User: The target is a PH domain-containing protein from Ascaridoidea.

Target sequence: MCSRTKQLNVAKQRVVAMQSVVLKDCILIWVGDHRRVDSLGFAFASRSAILLDDAATMRATFPVDSITSTISKLFPQKQVFFSTDLSTEDNELWSDVVKGIAEDVASNKDFYGIAS

Starting binder: SDSDDDDEDKKKRRKKRIKYIKKKLREFEEEFGDSDEDSFVEKLVFLVRLMKQAFEVILDILFDGDEDDDSLEEAIELLKNVGKYYVEIVNNN

Co-folded model of the target and the binder:
Amino acid sequence: MCSRTKQLNVAKQRVVAMQSVVLKDCILIWVGDHRRVDSLGFAFASRSAILLDDAATMRATFPVDSITSTISKLFPQKQVFFSTDLSTEDNELWSDVVKGIAEDVASNKDFYGIAS
Amino acid sequence: SDSDDDDEDKKKRRKKRIKYIKKKLREFEEEFGDSDEDSFVEKLVFLVRLMKQAFEVILDILFDGDEDDDSLEEAIELLKNVGKYYVEIVNNN
Repeated sequence: MCSRTKQLNVAKQRVVAMQSVVLKDCILIWVGDHRRVDSLGFAFASRSAILLDDAATMRATFPVDSITSTISKLFPQKQVFFSTDLSTEDNELWSDVVKGIAEDVASNKDFYGIAS
Repeated sequence: SDSDDDDEDKKKRRKKRIKYIKKKLREFEEEFGDSDEDSFVEKLVFLVRLMKQAFEVILDILFDGDEDDDSLEEAIELLKNVGKYYVEIVNNN
């Protein structure tokens, strides 16, 4: 089991935290700044789920659904869990978050188990 | 060893949360073979709430830098098991 912590720089000098855990059969990624699991995406074996707080209420699932799906495509043999406590309605924030996740994966391929 | 008493309290809370999740998952496993179609949505909501709870334990450990806490591997194993049950329920309906 390997874990990474990273600070992501986003718009207007805002910093959010990223936590990554990589195992043989699963990957966990969390991005946020209040240490909460407010939204959760899960993907495995062509199945997926999105949890919003309160569970029974659907809200805008982008970007959680999109990010979870993208990570699942990079790790097709793994369960994927993505979670955040950030607002899902701020497109500029999420553009920077997506770039930050992609940069961390590309810069740490050995940690993520990706061939160069 | 900074804040050793605080670390021990955190480990006790994590173990209590893990015991709760294990208990609820065992209850789910005992009912999983029952064909109760009226509870399909309730079973999925139940499982996703367990995913959230296990992820919360994992996140707490990671932020405290306490990766040697046995609760980390236990919470990850619980999270993986809940994910498998979710897929099984969706595939059977």

All structures and binding effects here are computed predictions, not measurements.

Does the L72M+L79I+V87I variant bind less or more avidly than the starting design?

Reply: Far less avidly, by prediction. In the starting binder, L72 touches target M1, L79 touches L28 and F81, and V87 touches F42 and F44. The variant has no reliable docked position, so these conservative substitutions cannot be judged separately.

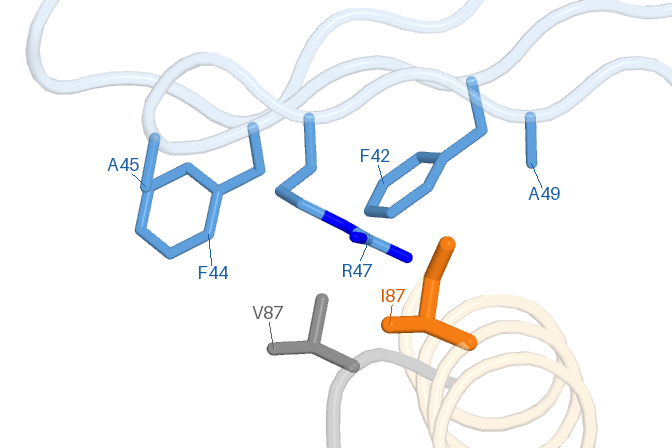
V87I near target F42 and F44, with the old side chain gray, the new one orange and target residues blue. Throughout, dashed lines are the polar contacts of just the one model drawn; only those that persist from model to model count as bonds in the text.

User: Would ordering F63Q give me a better binder?

Reply: No, a much worse one is predicted. Binder F63, on helix 2, lies against target A17, Q19, W30 and R35. Glutamine hydrogen-bonds to Q19 but loses A17 and W30, suggesting that a polar bond cannot replace the ring's packing.

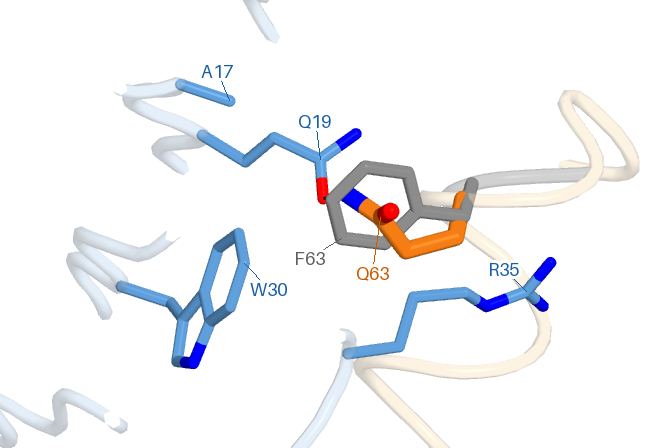
F63Q beside target A17, Q19, W30 and R35.

User: Is F63Y+L72M+V87T beneficial for engaging the target?

Reply: No, it is predicted to be highly detrimental. Tyrosine keeps target W30 and R35 but loses A17 and Q19, threonine only grazes F42 and F44, and methionine still meets M1. Added polarity at either hydrophobic site could be responsible.

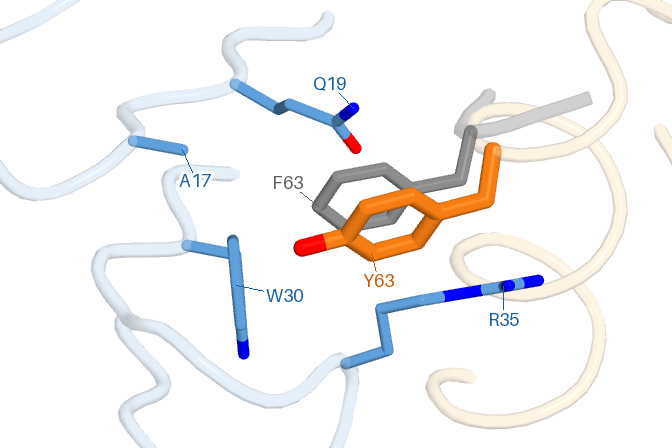
F63Y beside target A17, Q19, W30 and R35.

User: Does V45R+E67Q+L79M bind less or more avidly?

Reply: About equally, in the model, so the starting design remains the reference. Arginine just brushes target D54, glutamine gives up the binder loop's hydrogen bond to S3, and methionine preserves the packing against L28 and F81.

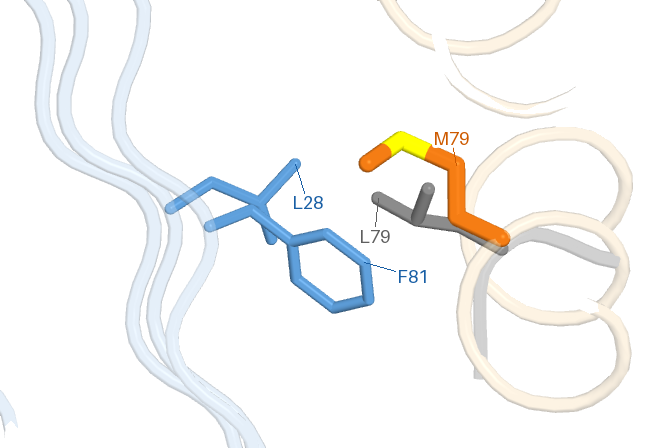
L79M with target L28 and F81.

User: Would F55W give me a better binder?

Reply: Yes, a better one is predicted, and it becomes the reference. Binder F55, on helix 2, sits against target L28, W30, V37, L40, F81 and S83. Tryptophan keeps these and adds I29 and F82, probably filling this largely hydrophobic strand surface more completely. Nearby, binder E56 gains a hydrogen bond to the backbone of target V37, while K52 shifts its bond from that backbone to D38's.

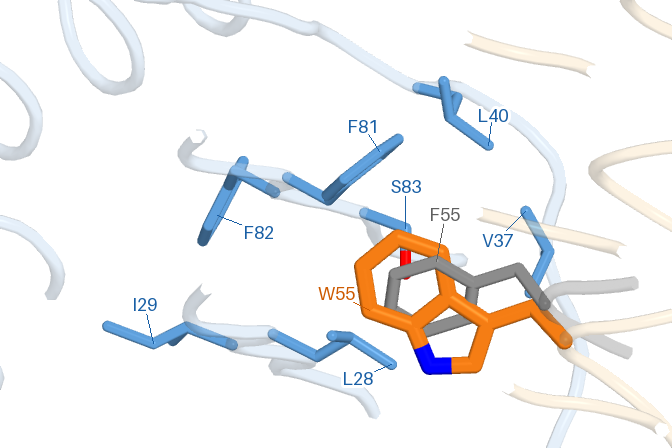
F55W among target L28, I29, V37, L40, F81, F82 and S83.

User: Can V48F+L59Q+E67L be regarded as beneficial?

Reply: No, it is computed to be severely detrimental, with no dependable complex. In the reference, binder V48 touches target L52 and D53, L59 touches W30, R35 and R36, and E67 grazes S3. Crowding at 48 or lost hydrophobic packing at 59 are possible causes.

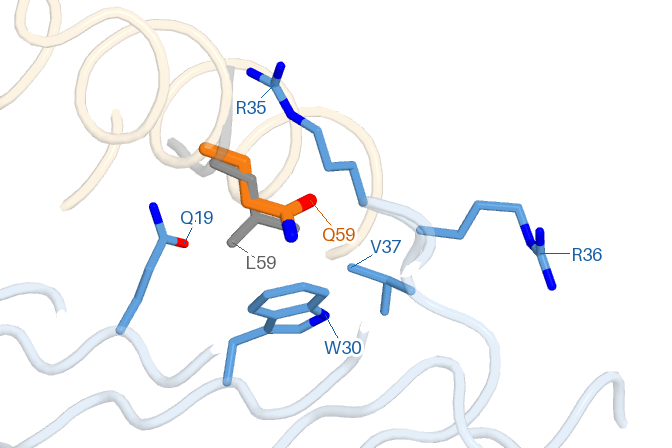
L59Q near target W30, R35 and R36.

User: Is V48S+Y85L+V87I less or more avid than the reference?

Reply: More avid, by prediction, and all three substitutions carry forward. Serine only skims target L51 and L52, position 85 makes no lasting target contact either way, and isoleucine meets F42 as valine does. The contacts don't explain the gain, and no substitution can take the credit alone.

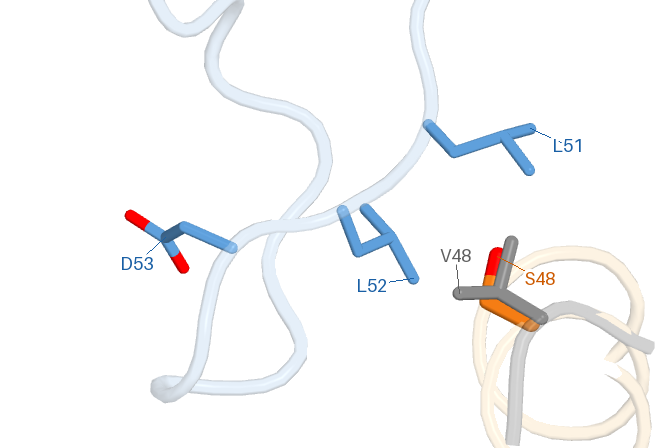
V48S beside target L51, L52 and D53.

User: Would ordering V45D improve on that?

Reply: No, an equivalent binder is expected, so the reference stays. Aspartate gives up valine's contact with target L52, which suggests that this contact contributes little.

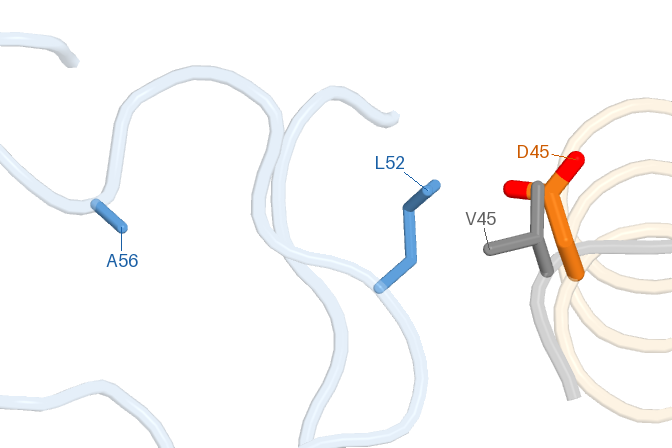
V45D near target L52 and A56.

User: Is K80M beneficial for engagement?

Reply: No, it is predicted to be inconsequential. Binder K80, on helix 3, forms a salt bridge with target D25 and touches C26. Methionine loses the bridge but keeps C26 and adds F81, perhaps trading charge pairing for packing.

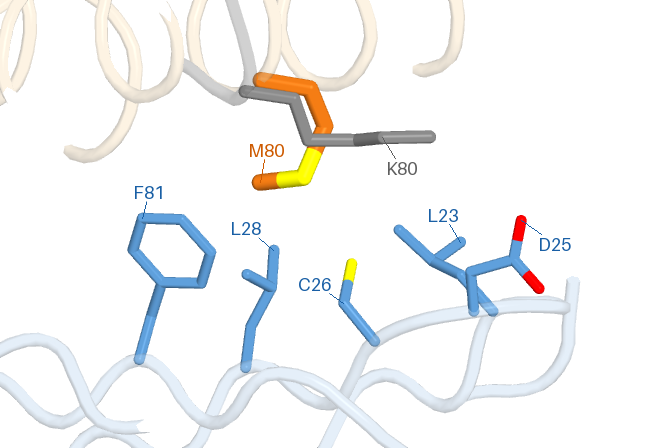
K80M near target D25, C26 and F81.

User: Does M51Q+L59A+F63L bind less or more avidly?

Reply: Far less avidly in the model, which finds no convincing placement. Binder M51 normally covers target L40, F42, L51 and F81, while L59 and F63 share W30 and R35. Making the first polar and shrinking the others probably strips too much hydrophobic surface from helix 2.

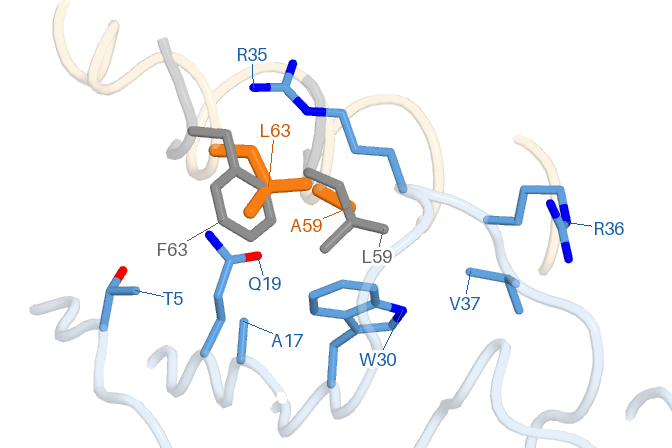
F63L and L59A near target Q19, W30, R35 and R36.

User: Would K80R give me a better binder?

Reply: No, a comparable one is predicted. Arginine keeps target D25 and C26, adds F81 and hydrogen-bonds to Q79, while binder D64 loses its salt bridge to target R35. Position 80 seems to accept various long side chains.

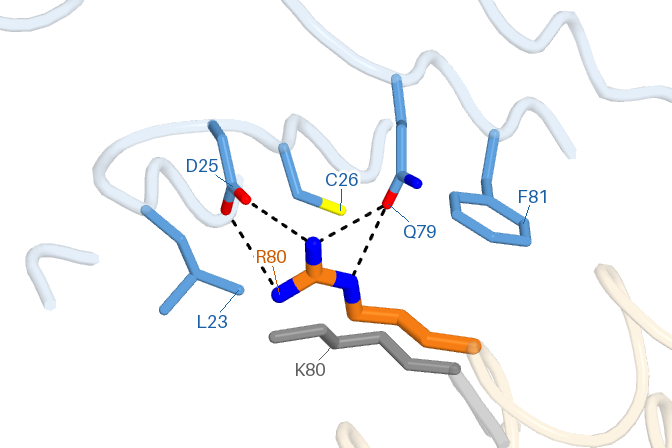
K80R near target D25, C26, Q79 and F81.

User: Can L62W be considered beneficial?

Reply: No, it is predicted to be strongly detrimental. Like binder L62, tryptophan touches target S3 and Q19, and it adds a hydrogen bond to T5. The contacts don't account for the drop, though the bulky ring may fit poorly here.

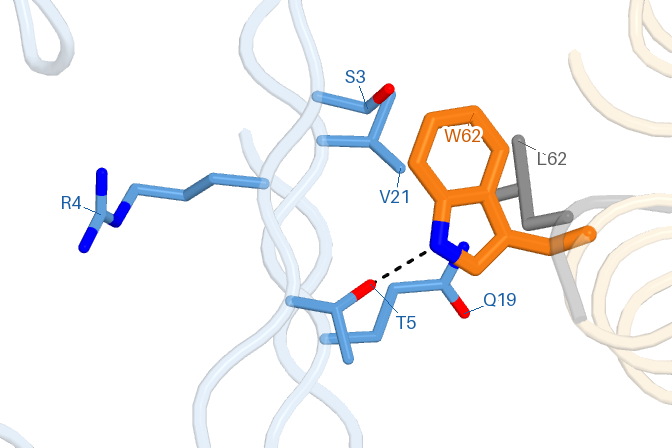
L62W beside target S3, T5 and Q19.

User: Does D7A+W55F+N91D bind less or more avidly?

Reply: Less avidly, as computed. Position 7 has no stable target contact, and aspartate at 91 replaces a hydrogen bond to target R47 with a salt bridge. Phenylalanine loses target I29, F81 and F82. That is the likeliest cause, since F55W helps on its own.

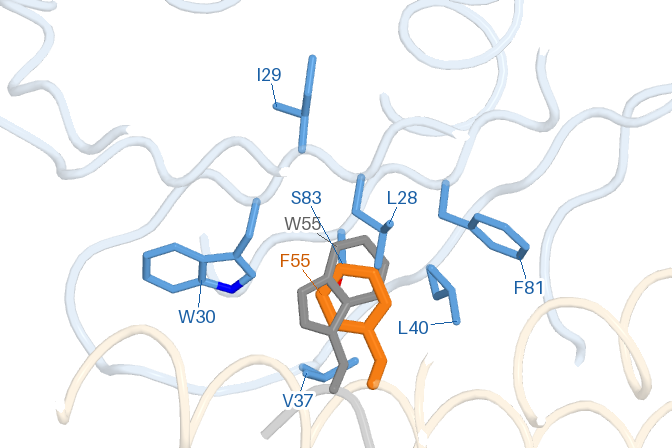
W55F among target L28, I29, W30, L40 and F81.

User: Would ordering F40A get me a better binder?

Reply: No, the prediction is about the same. Neither side chain at binder position 40 holds a contact with the target, so the interface appears not to need this ring.

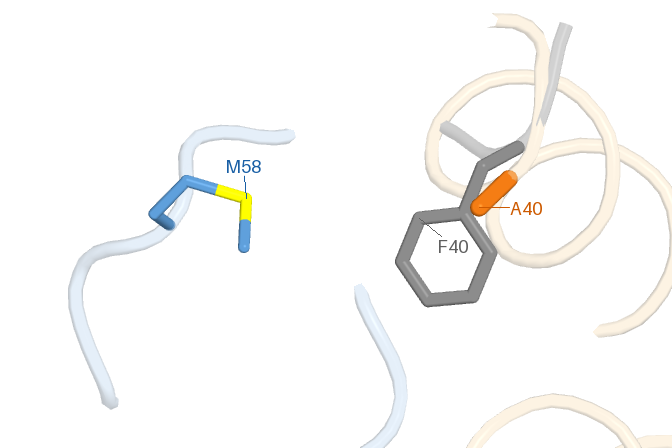
F40A with target M58.

User: Is L62K+E67S+I87F beneficial?

Reply: No, it is modelled as very detrimental. Lysine hydrogen-bonds to target S3 and still touches Q19, serine loses a faint S3 contact, and phenylalanine reaches F44 as well as F42. The cause is unresolved, but this result and L62W both fit a preference for leucine at 62.

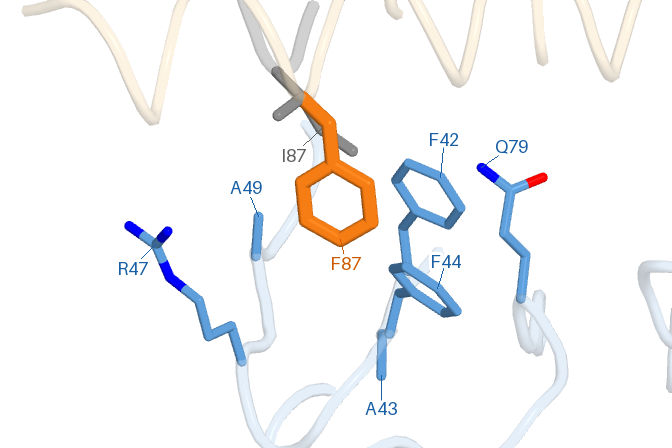
I87F near target F42 and F44.

User: Is V45M+K52R+E67F less or more avid?

Reply: Less avid, by prediction. Methionine extends from target L52 to D53 and D54, and phenylalanine finds no steady partner. Arginine keeps target V37 but loses lysine's hydrogen bond to the D38 backbone, which may contribute.

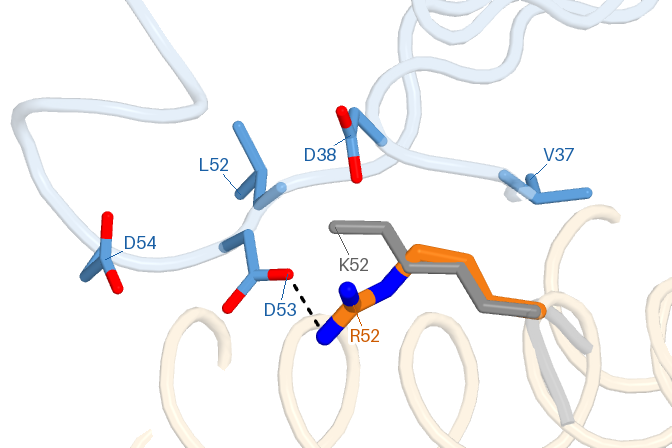
K52R near target V37 and D38.

User: Would V41E+K52Y+I58V give me a better binder?

Reply: No, a worse one is expected. Position 41 stays out of contact, and valine at 58 only brushes target V21 and L28. Tyrosine touches target V37, L40 and D53 but, like arginine, lacks the backbone bond. Lysine may suit this loop better, although neither variant isolates position 52.

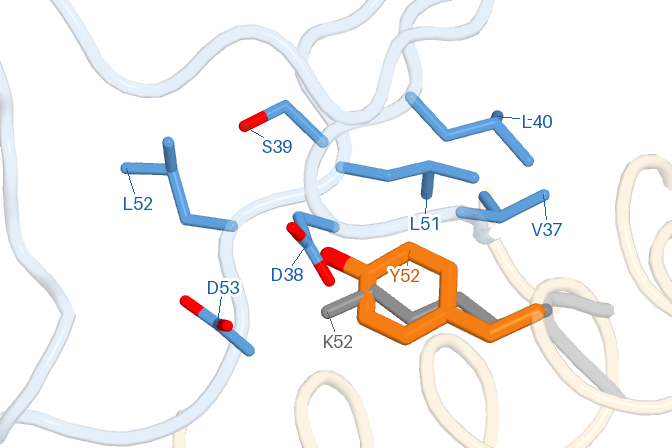
K52Y near target V37, D38, L40 and D53.

User: Can S48A+E67D+L72K be regarded as beneficial?

Reply: No, it is predicted to be highly detrimental. Alanine rests against target L51, aspartate loses the light S3 contact, and lysine still meets M1. Placing a charge against that methionine could be costly, but the contacts don't settle it.

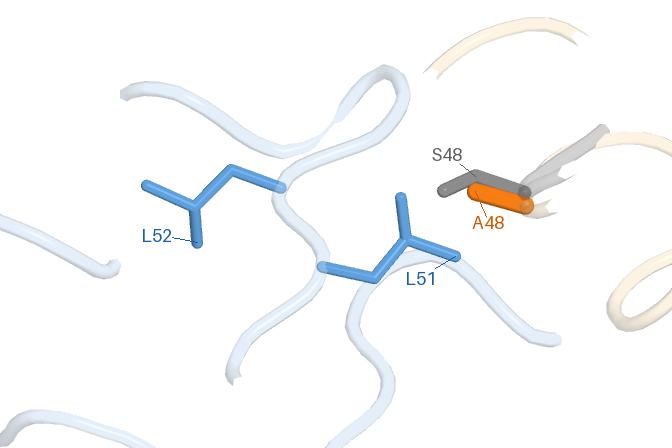
S48A beside target L51 and L52.

User: Which design is best overall, and what does this target want?

Reply: The best predicted binder is the starting design with V48S+F55W+Y85L+V87I.

Final sequence: SDSDDDDEDKKKRRKKRIKYIKKKLREFEEEFGDSDEDSFVEKLVFLSRLMKQAWEVILDILFDGDEDDDSLEEAIELLKNVGKLYIEIVNNN

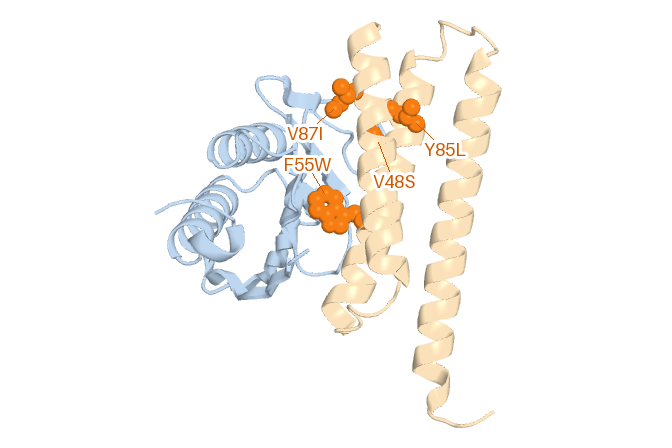
The final complex, with the target pale blue, the binder pale orange and side chains that differ from the start as orange spheres.

The predictions favor a hydrophobic face on binder helix 2, centered on tryptophan at 55 against target L28, W30, L40 and F81. They also favor phenylalanine at 63 against target A17 and W30, and leucine at 62 beside Q19. Evidence for keeping binder M51, K52, L59 and L72 is weaker, because it comes from combined substitutions.

On helix 3, the favored design places binder L79 against target L28 and F81, and Y86 and I87 against F42. Binder position 80 accepts lysine, arginine or methionine, 45 tolerates a charge, and 40 needs no ring.

The predictions argue against glutamine at 63, tryptophan at 62, and thinning the hydrophobic face of helix 2. An added hydrogen bond or salt bridge is not enough to expect tighter binding.